Our target is a DUF3791 domain-containing protein from the Terrabacteria group: MVGNKQEVFDKDKLDFAIFCIENVAKKLNQNPRDTYDALTKKSNILMSYIIPSYDVLHTQGKEYITNDIISFMREKCVKV

Our binder is a nanobody, and it starts out as: QVQLVESGGGLVQAGGSLRLSCVVSGSVSNVFYMGWYRQAPGKQRELVAAISDFGLLFYVDSVKGRFTISKDNAKKTVYLQMNSLKPEDTADYFCNLRLRTRGGEEVWGQGTQVTVSS

Predicted complex (target, then binder):
């Protein structure tokens, strides 16, 4: 969920969130619903890391972003 | 071809509720998300709520706790339940469908007006 950190133009962050979830899910050979749950229910990574890092991360390539998020999930002991 | 038809707008007193409906006609696949935008007179159109096919929910801060987006896949319908309405919620509300295409193609409804009186 995108919360109080949202600016007026939230569409880019919504697009980014879906992009990240789908690419992480593809890399981990999971369905996107399980990846979404891992990033929101089993952790707070979507809201505490991915969305706040939009300005820095969205300029990077797909593989960098995907691997960065997976690395962060492993640091937080989220089952991957 | 895909068409979106909104309904459920109207005039309501502050504190009241409305439920907007958006019926999707035609065959559609590769949906990135569906959402509701609103546009008040003289303002830019803003994203209010969205739902992805895997259940990601988005709400703009001003509507959190008051609005709920949901969908019924069997009816090909997306809903926006709007509770505790405020005069600042007054706007034209548009249903939107974003596709997973190279151009980020979107489909828009015609809009349904919501007016919240004090």
């Amino acid at each position: 969920m995108v919360g109080n950190k949202q600016e007026v133009f939230d569409k880019d962050k919504l697009d980014f969130a879906i992009f990240c979830i789908e690419n992480v899910a593809k890399k981990l050979n999971q369905n996107p619903r399980d990846t979404y749950d891992a990033l929101t229910k089993k952790s707070n990574i979507l809201m505490s890391y991915i969305i706040p890092s939009y300005d820095v991360l969205h300029t990077q390539g797909k593989e960098y972003i995907t691997n960065d998020i997976i690395s962060f999930m492993r640091e937080k002991c989220v089952k991957v | 071809q895909v068409q979106l038809v909104e309904s459920g707008g109207g005039l309501v007193q502050a504190g009241g509720s409305l439920r907007l409906s958006c019926v999707v006609s035609g065959s559609v696949s590769n949906v990135f998300y569906m959402g509701w935008y609103r546009q008040a007179p003289g303002k830019q159109r803003e994203l209010v709520a969205a739902i992805s096919d895997f259940g990601l929910l988005f709400y703009v801060d001003s509507v959190k706790g008051r609005f709920t987006i949901s969908k019924d896949n069997a009816k090909k319908t997306v809903y926006l339940q709007m509770n505790s309405l405020k005069p600042e919620d007054t706007a034209d509300y548009f249903c939107n469908l974003r596709l997973r295409t190279r151009g980020g193609e979107e489909v828009w409804g015609q809009g349904t007006q919501v007016t919240v009186s004090s």

The site is a mostly helical surface, where the target's hydrophobic L14, I18, I21 and Y36 lie beside its charged K11, D15 and E22. The binder sets F32 and Y33 from CDR1 against target I18, while CDR2 supplies F54, L56 and F58. From CDR3, R98, R100 and E106 form salt bridges with target D15, E22 and K11, respectively.

Numbering runs sequentially along each chain, without an antibody scheme. All structures and binding effects here come from computation, not measurement. Each step modifies the best design so far, which we call the template, and is compared with it.

We begin with L56->V in CDR2, which leaves predicted binding about the same. Valine rests against target Y36 as leucine does. The binder moves, gaining a hydrogen bond from its Y33 to target D15 but losing F54's packing against target R33 and Y36. These changes may offset each other, and the template stays.

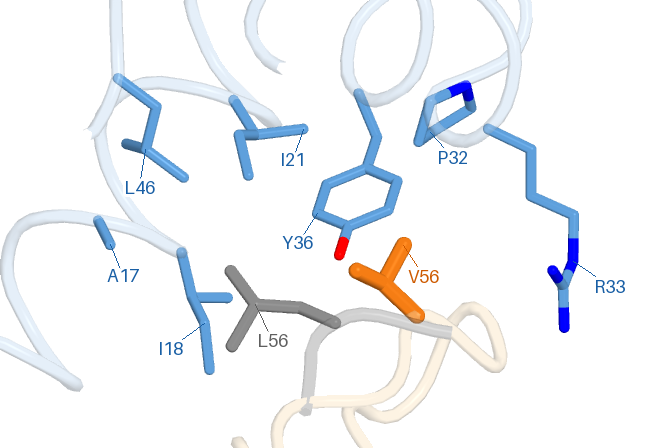
L56->V near target I21, R33 and Y36, with the old side chain in gray, the new one in orange and target residues in blue. These views use one predicted model apiece and draw its polar contacts as dashes; the text goes by what most predictions agree on, which may be fewer bonds.

Next, F32->Y + Y33->H + L56->H underperforms in silico. The original residues cover target L14, D15, I18 and Y36, and polar histidines may suit this largely hydrophobic patch less well. The variant has no reliable placement, though, so we cannot single out a replacement.

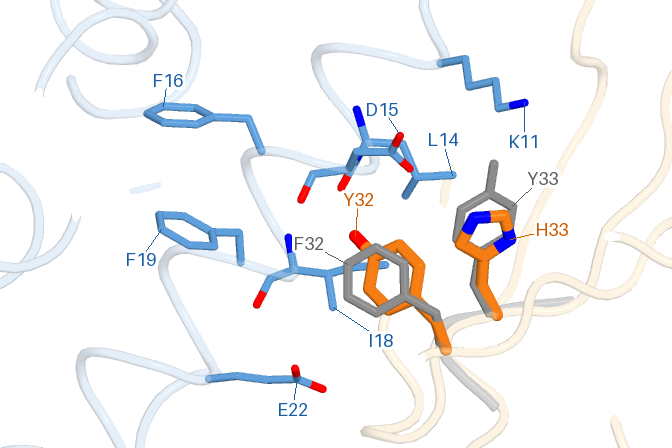
F32->Y and Y33->H, laid onto the template's pose near target L14, D15 and I18.

Y33->F + F54->N + L57->V is expected to be a weaker binder. Position 33 loses its hydroxyl, and position 54 trades a ring lying across target I18, I21 and P32 for a small amide. Lost hydrophobic contact is a plausible cause, but the new binding geometry is uncertain.

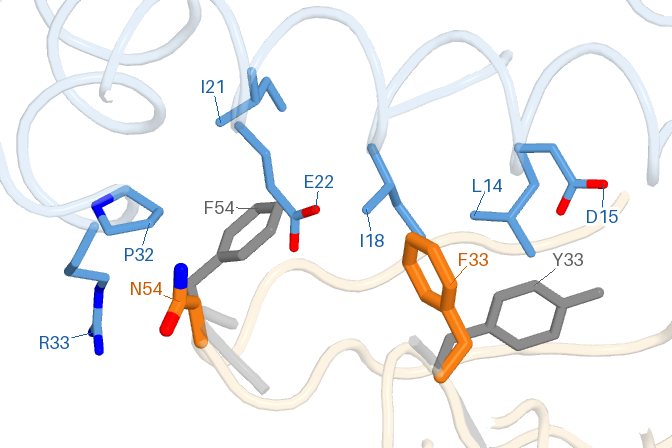
F54->N and Y33->F, overlaid on the template's pose beside target D15, I18, I21 and P32.

D53->S + L56->V is predicted to boost binding. The binder's D53 has no stable partner, whereas serine hydrogen-bonds to target E22. As the pose adjusts, binder F32 also reaches E22, and Y33 hydrogen-bonds to target D15. Since valine alone makes little difference, serine is the likely contributor, perhaps by removing a negative charge near an acidic residue. Both replacements enter the template.

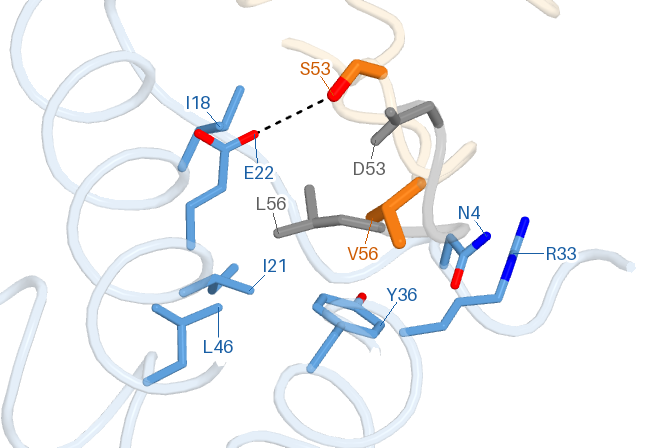
D53->S and L56->V with target I18, E22 and Y36.

With F54->D + L57->T, the design is far inferior by the score. In the template, F54 covers target I18, I21, E22 and P32, while L57 only grazes target N4. No dependable pose emerges, but a carboxylate would plausibly be unwelcome among hydrophobic side chains and next to a glutamate.

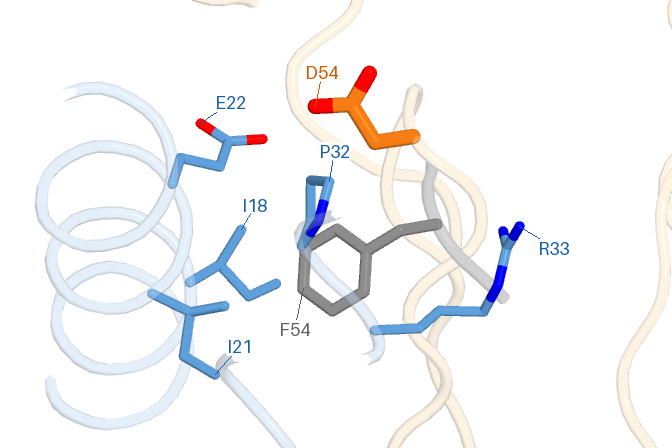
F54->D among target I18, I21, E22 and P32.

A50->L + V56->I + E106->R is predicted to diminish binding sharply. It enlarges the side chains facing target L14 and Y36, and turns the acidic partner of target K11 into a like charge. Crowding or repulsion could be responsible; the modelled complex is too uncertain to tell.

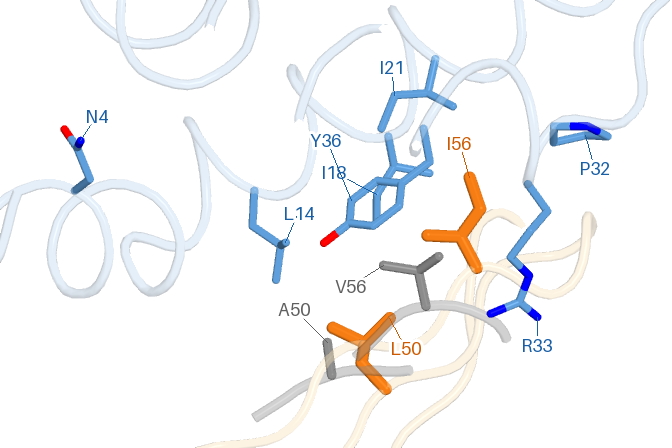
A50->L and V56->I near target L14, I18 and Y36.

The step Y33->N + V56->I + F58->Y underperforms badly in silico. Asparagine removes the ring that lies on target L14 and I18, along with its hydroxyl's bond to D15. Tyrosine adds a polar group where binder F58 meets target F9, L14 and I18. Either might cost something, though we have no trustworthy new contacts to check.

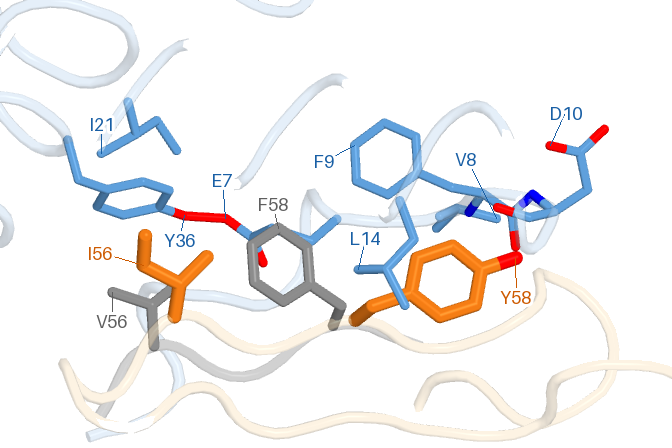
F58->Y and V56->I, laid onto the template's pose near target F9, L14 and Y36.

Now take L57->M, which outperforms the template in silico and is carried forward. Leucine brushes target N4, and methionine brushes N4, K5 and Q6. Such faint contacts do not really explain the gain.

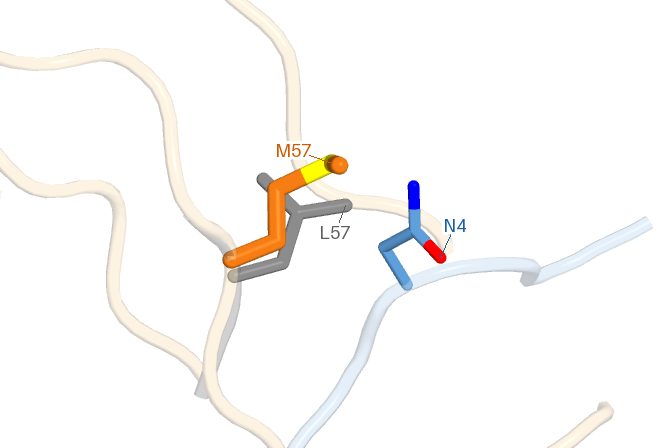
L57->M beside target N4.

A50->Y + F58->P is expected to be a much weaker binder. The template's small A50 sits against target L14, and its F58 reaches target L14, I18 and Y36, among others. The variant cannot be placed with confidence, possibly because it adds bulk in a tight spot while removing a well-used ring.

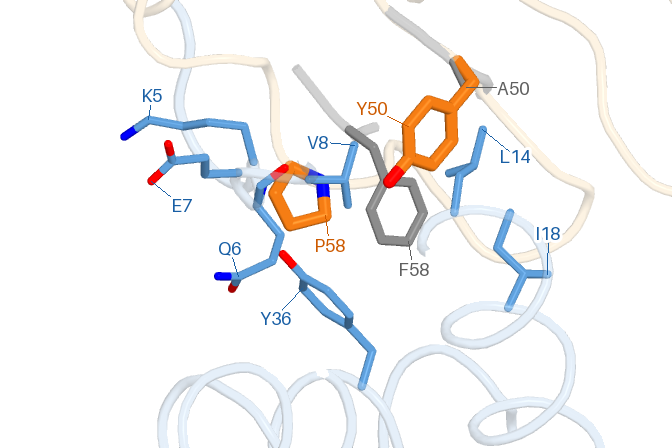
A50->Y and F58->P, overlaid on the template's pose with target L14, I18 and Y36.

F32->R + V56->F + M57->T is inferior by the score. Arginine keeps much of phenylalanine's packing and adds salt bridges to target D15 and E22, while binder F56 stays on target Y36. However, the binder shifts, and its Y33 and S53 lose their hydrogen bonds to those same acids. The new bridges may simply displace existing interactions.

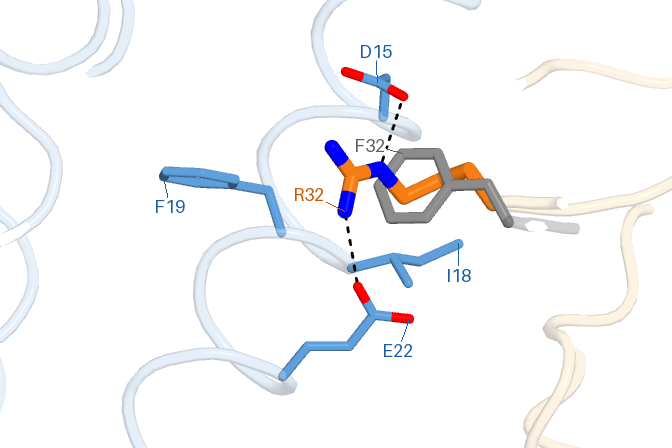
F32->R with target D15, I18, F19 and E22.

On its own, F54->I is predicted to diminish binding greatly. Phenylalanine spans target I18, I21, E22 and P32, with a backbone hydrogen bond to R33; isoleucine keeps only E22. The binder repositions, and its V56 leaves target Y36. Hydrophobicity alone seems insufficient here, which suggests that the flat ring matters.

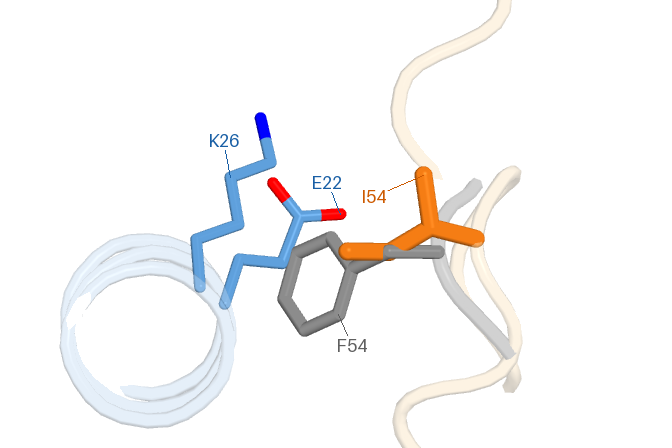
F54->I near target E22 and K26, with the old binder laid onto the new pose.

For Y33->E + S53->T, we see a design that is far inferior by the score. The template's Y33 and S53 hydrogen-bond to target D15 and E22, respectively. The new arrangement is unresolved, but glutamate would give up aromatic packing and bring a negative charge toward target D15.

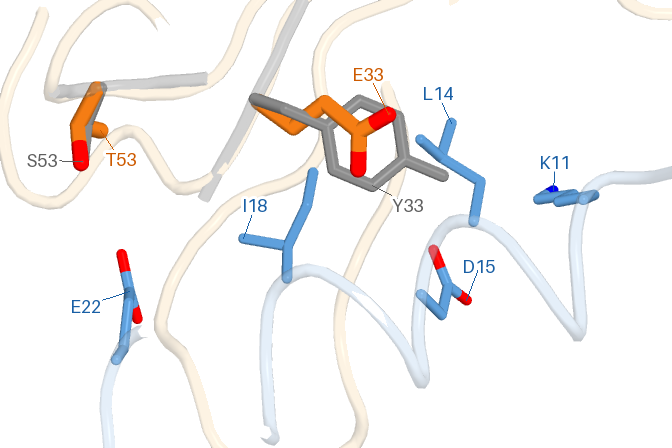
Y33->E and S53->T, laid onto the template's pose beside target D15, I18 and E22.

F32->Y + V56->A + M57->P is predicted to boost binding greatly. Tyrosine keeps a ring on target I18 and adds hydrogen bonds to the backbone of target D15 and F19. Alanine still touches target Y36. Proline, in place of a barely engaged methionine, packs against that same tyrosine and makes a backbone hydrogen bond to it.

Elsewhere, binder F58 gains target I21, while S53 loses its bond to target E22. Proline may also steady CDR2, but we cannot divide the credit among the replacements. All three join the template.

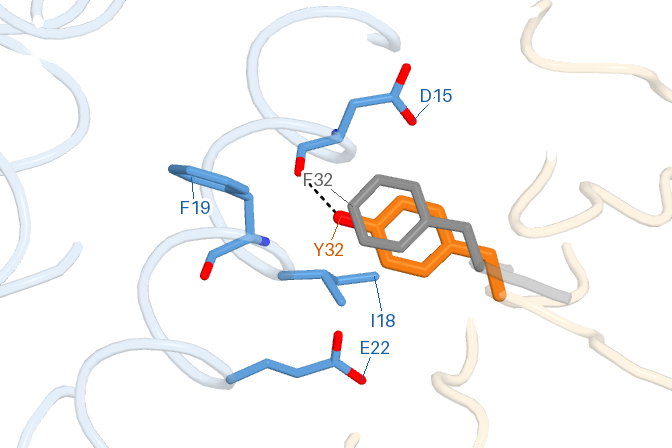
F32->Y with target D15, I18, F19 and E22.

S53->R + R98->D underperforms by a wide margin in silico. Binder S53 now hardly reaches target E22, but R98 forms a salt bridge with target D15. Reversing that charge probably sets acid against acid, although without a credible pose we cannot exclude an effect of the bulky R53.

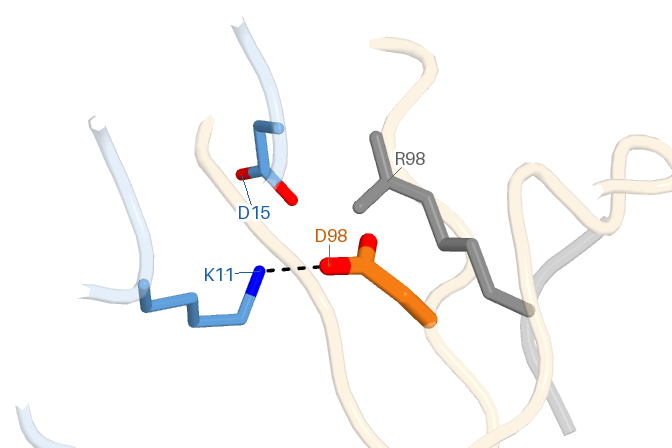
R98->D near target K11 and D15.

With R100->H in CDR3, we expect a weaker binder. Arginine's salt bridge to target E22 becomes a hydrogen bond. Histidine is shorter and mostly neutral, so the likely cost is lost charge pairing.

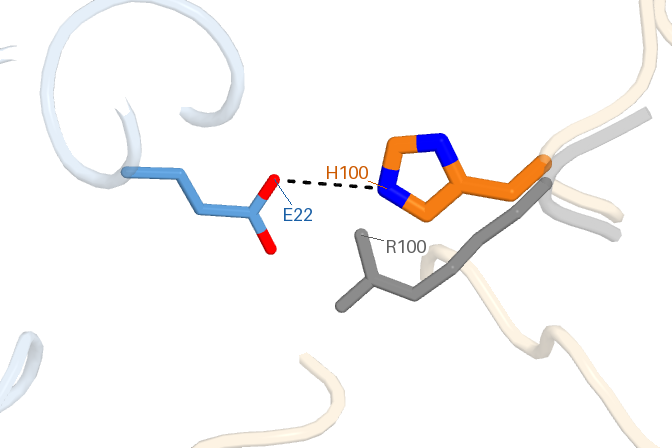
R100->H beside target E22.

Y32->R is inferior by the score. Tyrosine's hydrogen bonds to the target backbone give way to salt bridges with target D15 and E22. Binder R98 gains a bridge to target D12, but Y33 loses its bond to D15, as in the earlier variant with R32. Extra charge pairing apparently does not repay what the tyrosine provides.

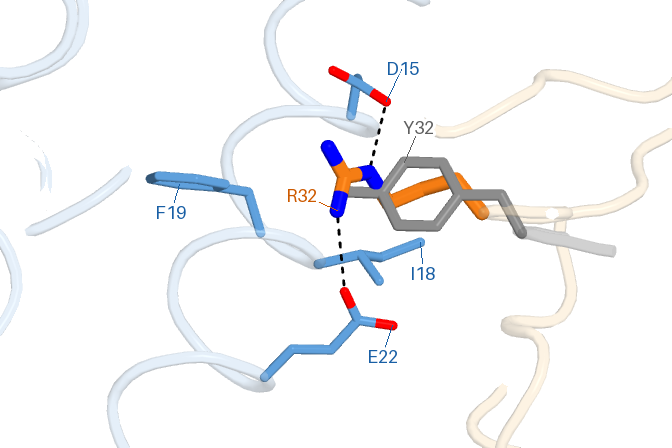
Y32->R with target D15, I18, F19 and E22.

A56->L + P57->L is predicted to diminish binding steeply. Binder L56 touches target L14 as well as Y36, but position 57 loses both its packing and its backbone bond to Y36. The pose moves, drawing binder Y33 off target D15. This stretch of CDR2 seems to fit better with the compact alanine and proline pair.

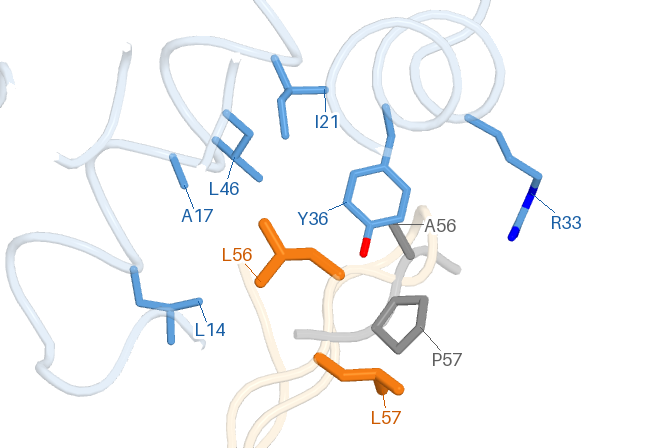
A56->L and P57->L near target L14, I21 and Y36.

The replacement F54->V underperforms in silico. Valine holds target P32 and touches R33, but gives up I21 and E22, and binder S52 comes off target I18. Like isoleucine, this branched side chain appears unable to cover the ring's surface, though the contacts do not settle why valine costs less.

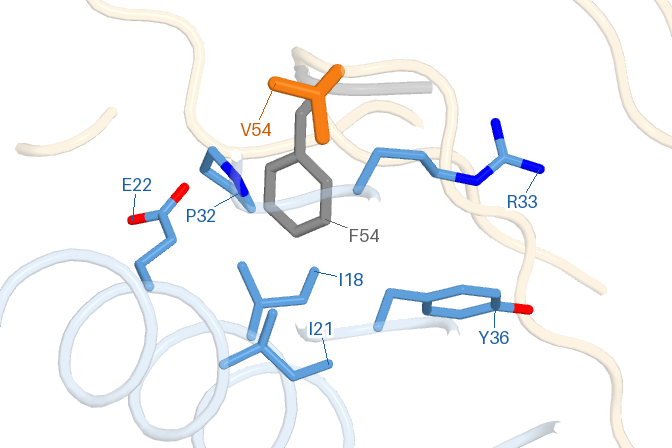
F54->V among target I21, E22, P32 and R33.

F58->R is expected to be a far weaker binder. In the template, this phenylalanine nestles among target F9, L14, I18, I21, Y36 and L46. The variant finds no convincing pose, consistent with the cost of burying a charge in a hydrophobic pocket.

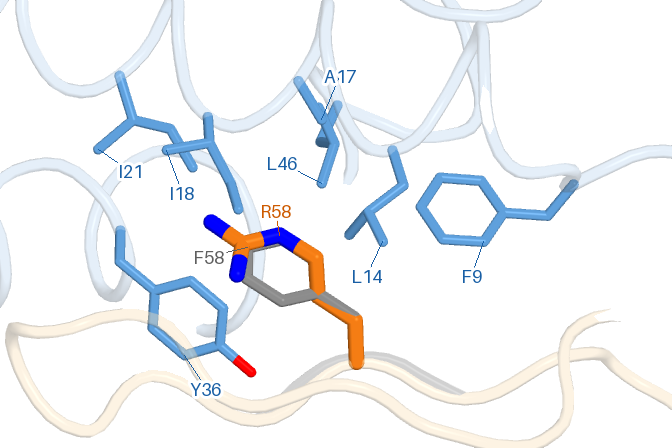
F58->R, laid onto the template's pose among target F9, L14, I18, I21, Y36 and L46.

The best design overall carries F32->Y + D53->S + L56->A + L57->P. It is far superior to the start by the score, and its interface is predicted with confidence. Its sequence is: QVQLVESGGGLVQAGGSLRLSCVVSGSVSNVYYMGWYRQAPGKQRELVAAISSFGAPFYVDSVKGRFTISKDNAKKTVYLQMNSLKPEDTADYFCNLRLRTRGGEEVWGQGTQVTVSS

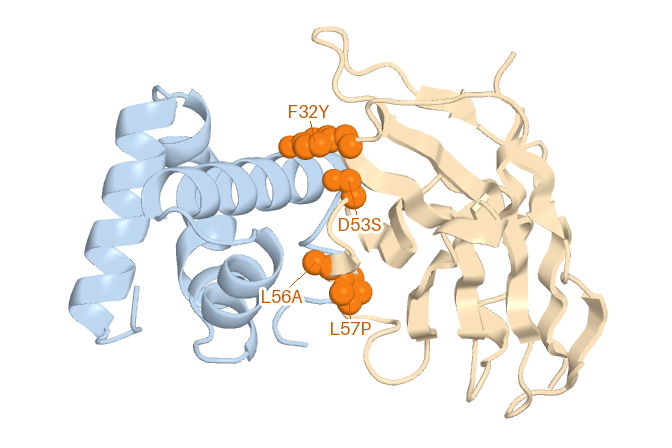
The final complex, with the target in pale blue, the binder in pale orange and side chains that differ from the start as orange spheres.

So what does this target want? The predictions favor aromatic coverage of its hydrophobic face, with binder F58 in the pocket around target L14, I18 and Y36, and binder F54 over target I21 and P32. In CDR1 they favor tyrosines, which both pack and hydrogen-bond: Y32 to the target backbone, and Y33 to target D15. In CDR2 they favor a small neutral residue at 53, and compact A56 and P57 against target Y36. The evidence for Y33, S53, A56 and P57 comes from combined replacements, so it is less direct.

Around that core, the predictions favor matched charges, with binder R98, R100 and E106 facing target D15, E22 and K11. They argue against reversing those charges, placing acids near target D15 or E22, putting a charge at binder position 58, or trading the ring at 54 for a branched side chain. They also disfavor arginine at binder position 32, where added salt bridges come with weaker predicted binding.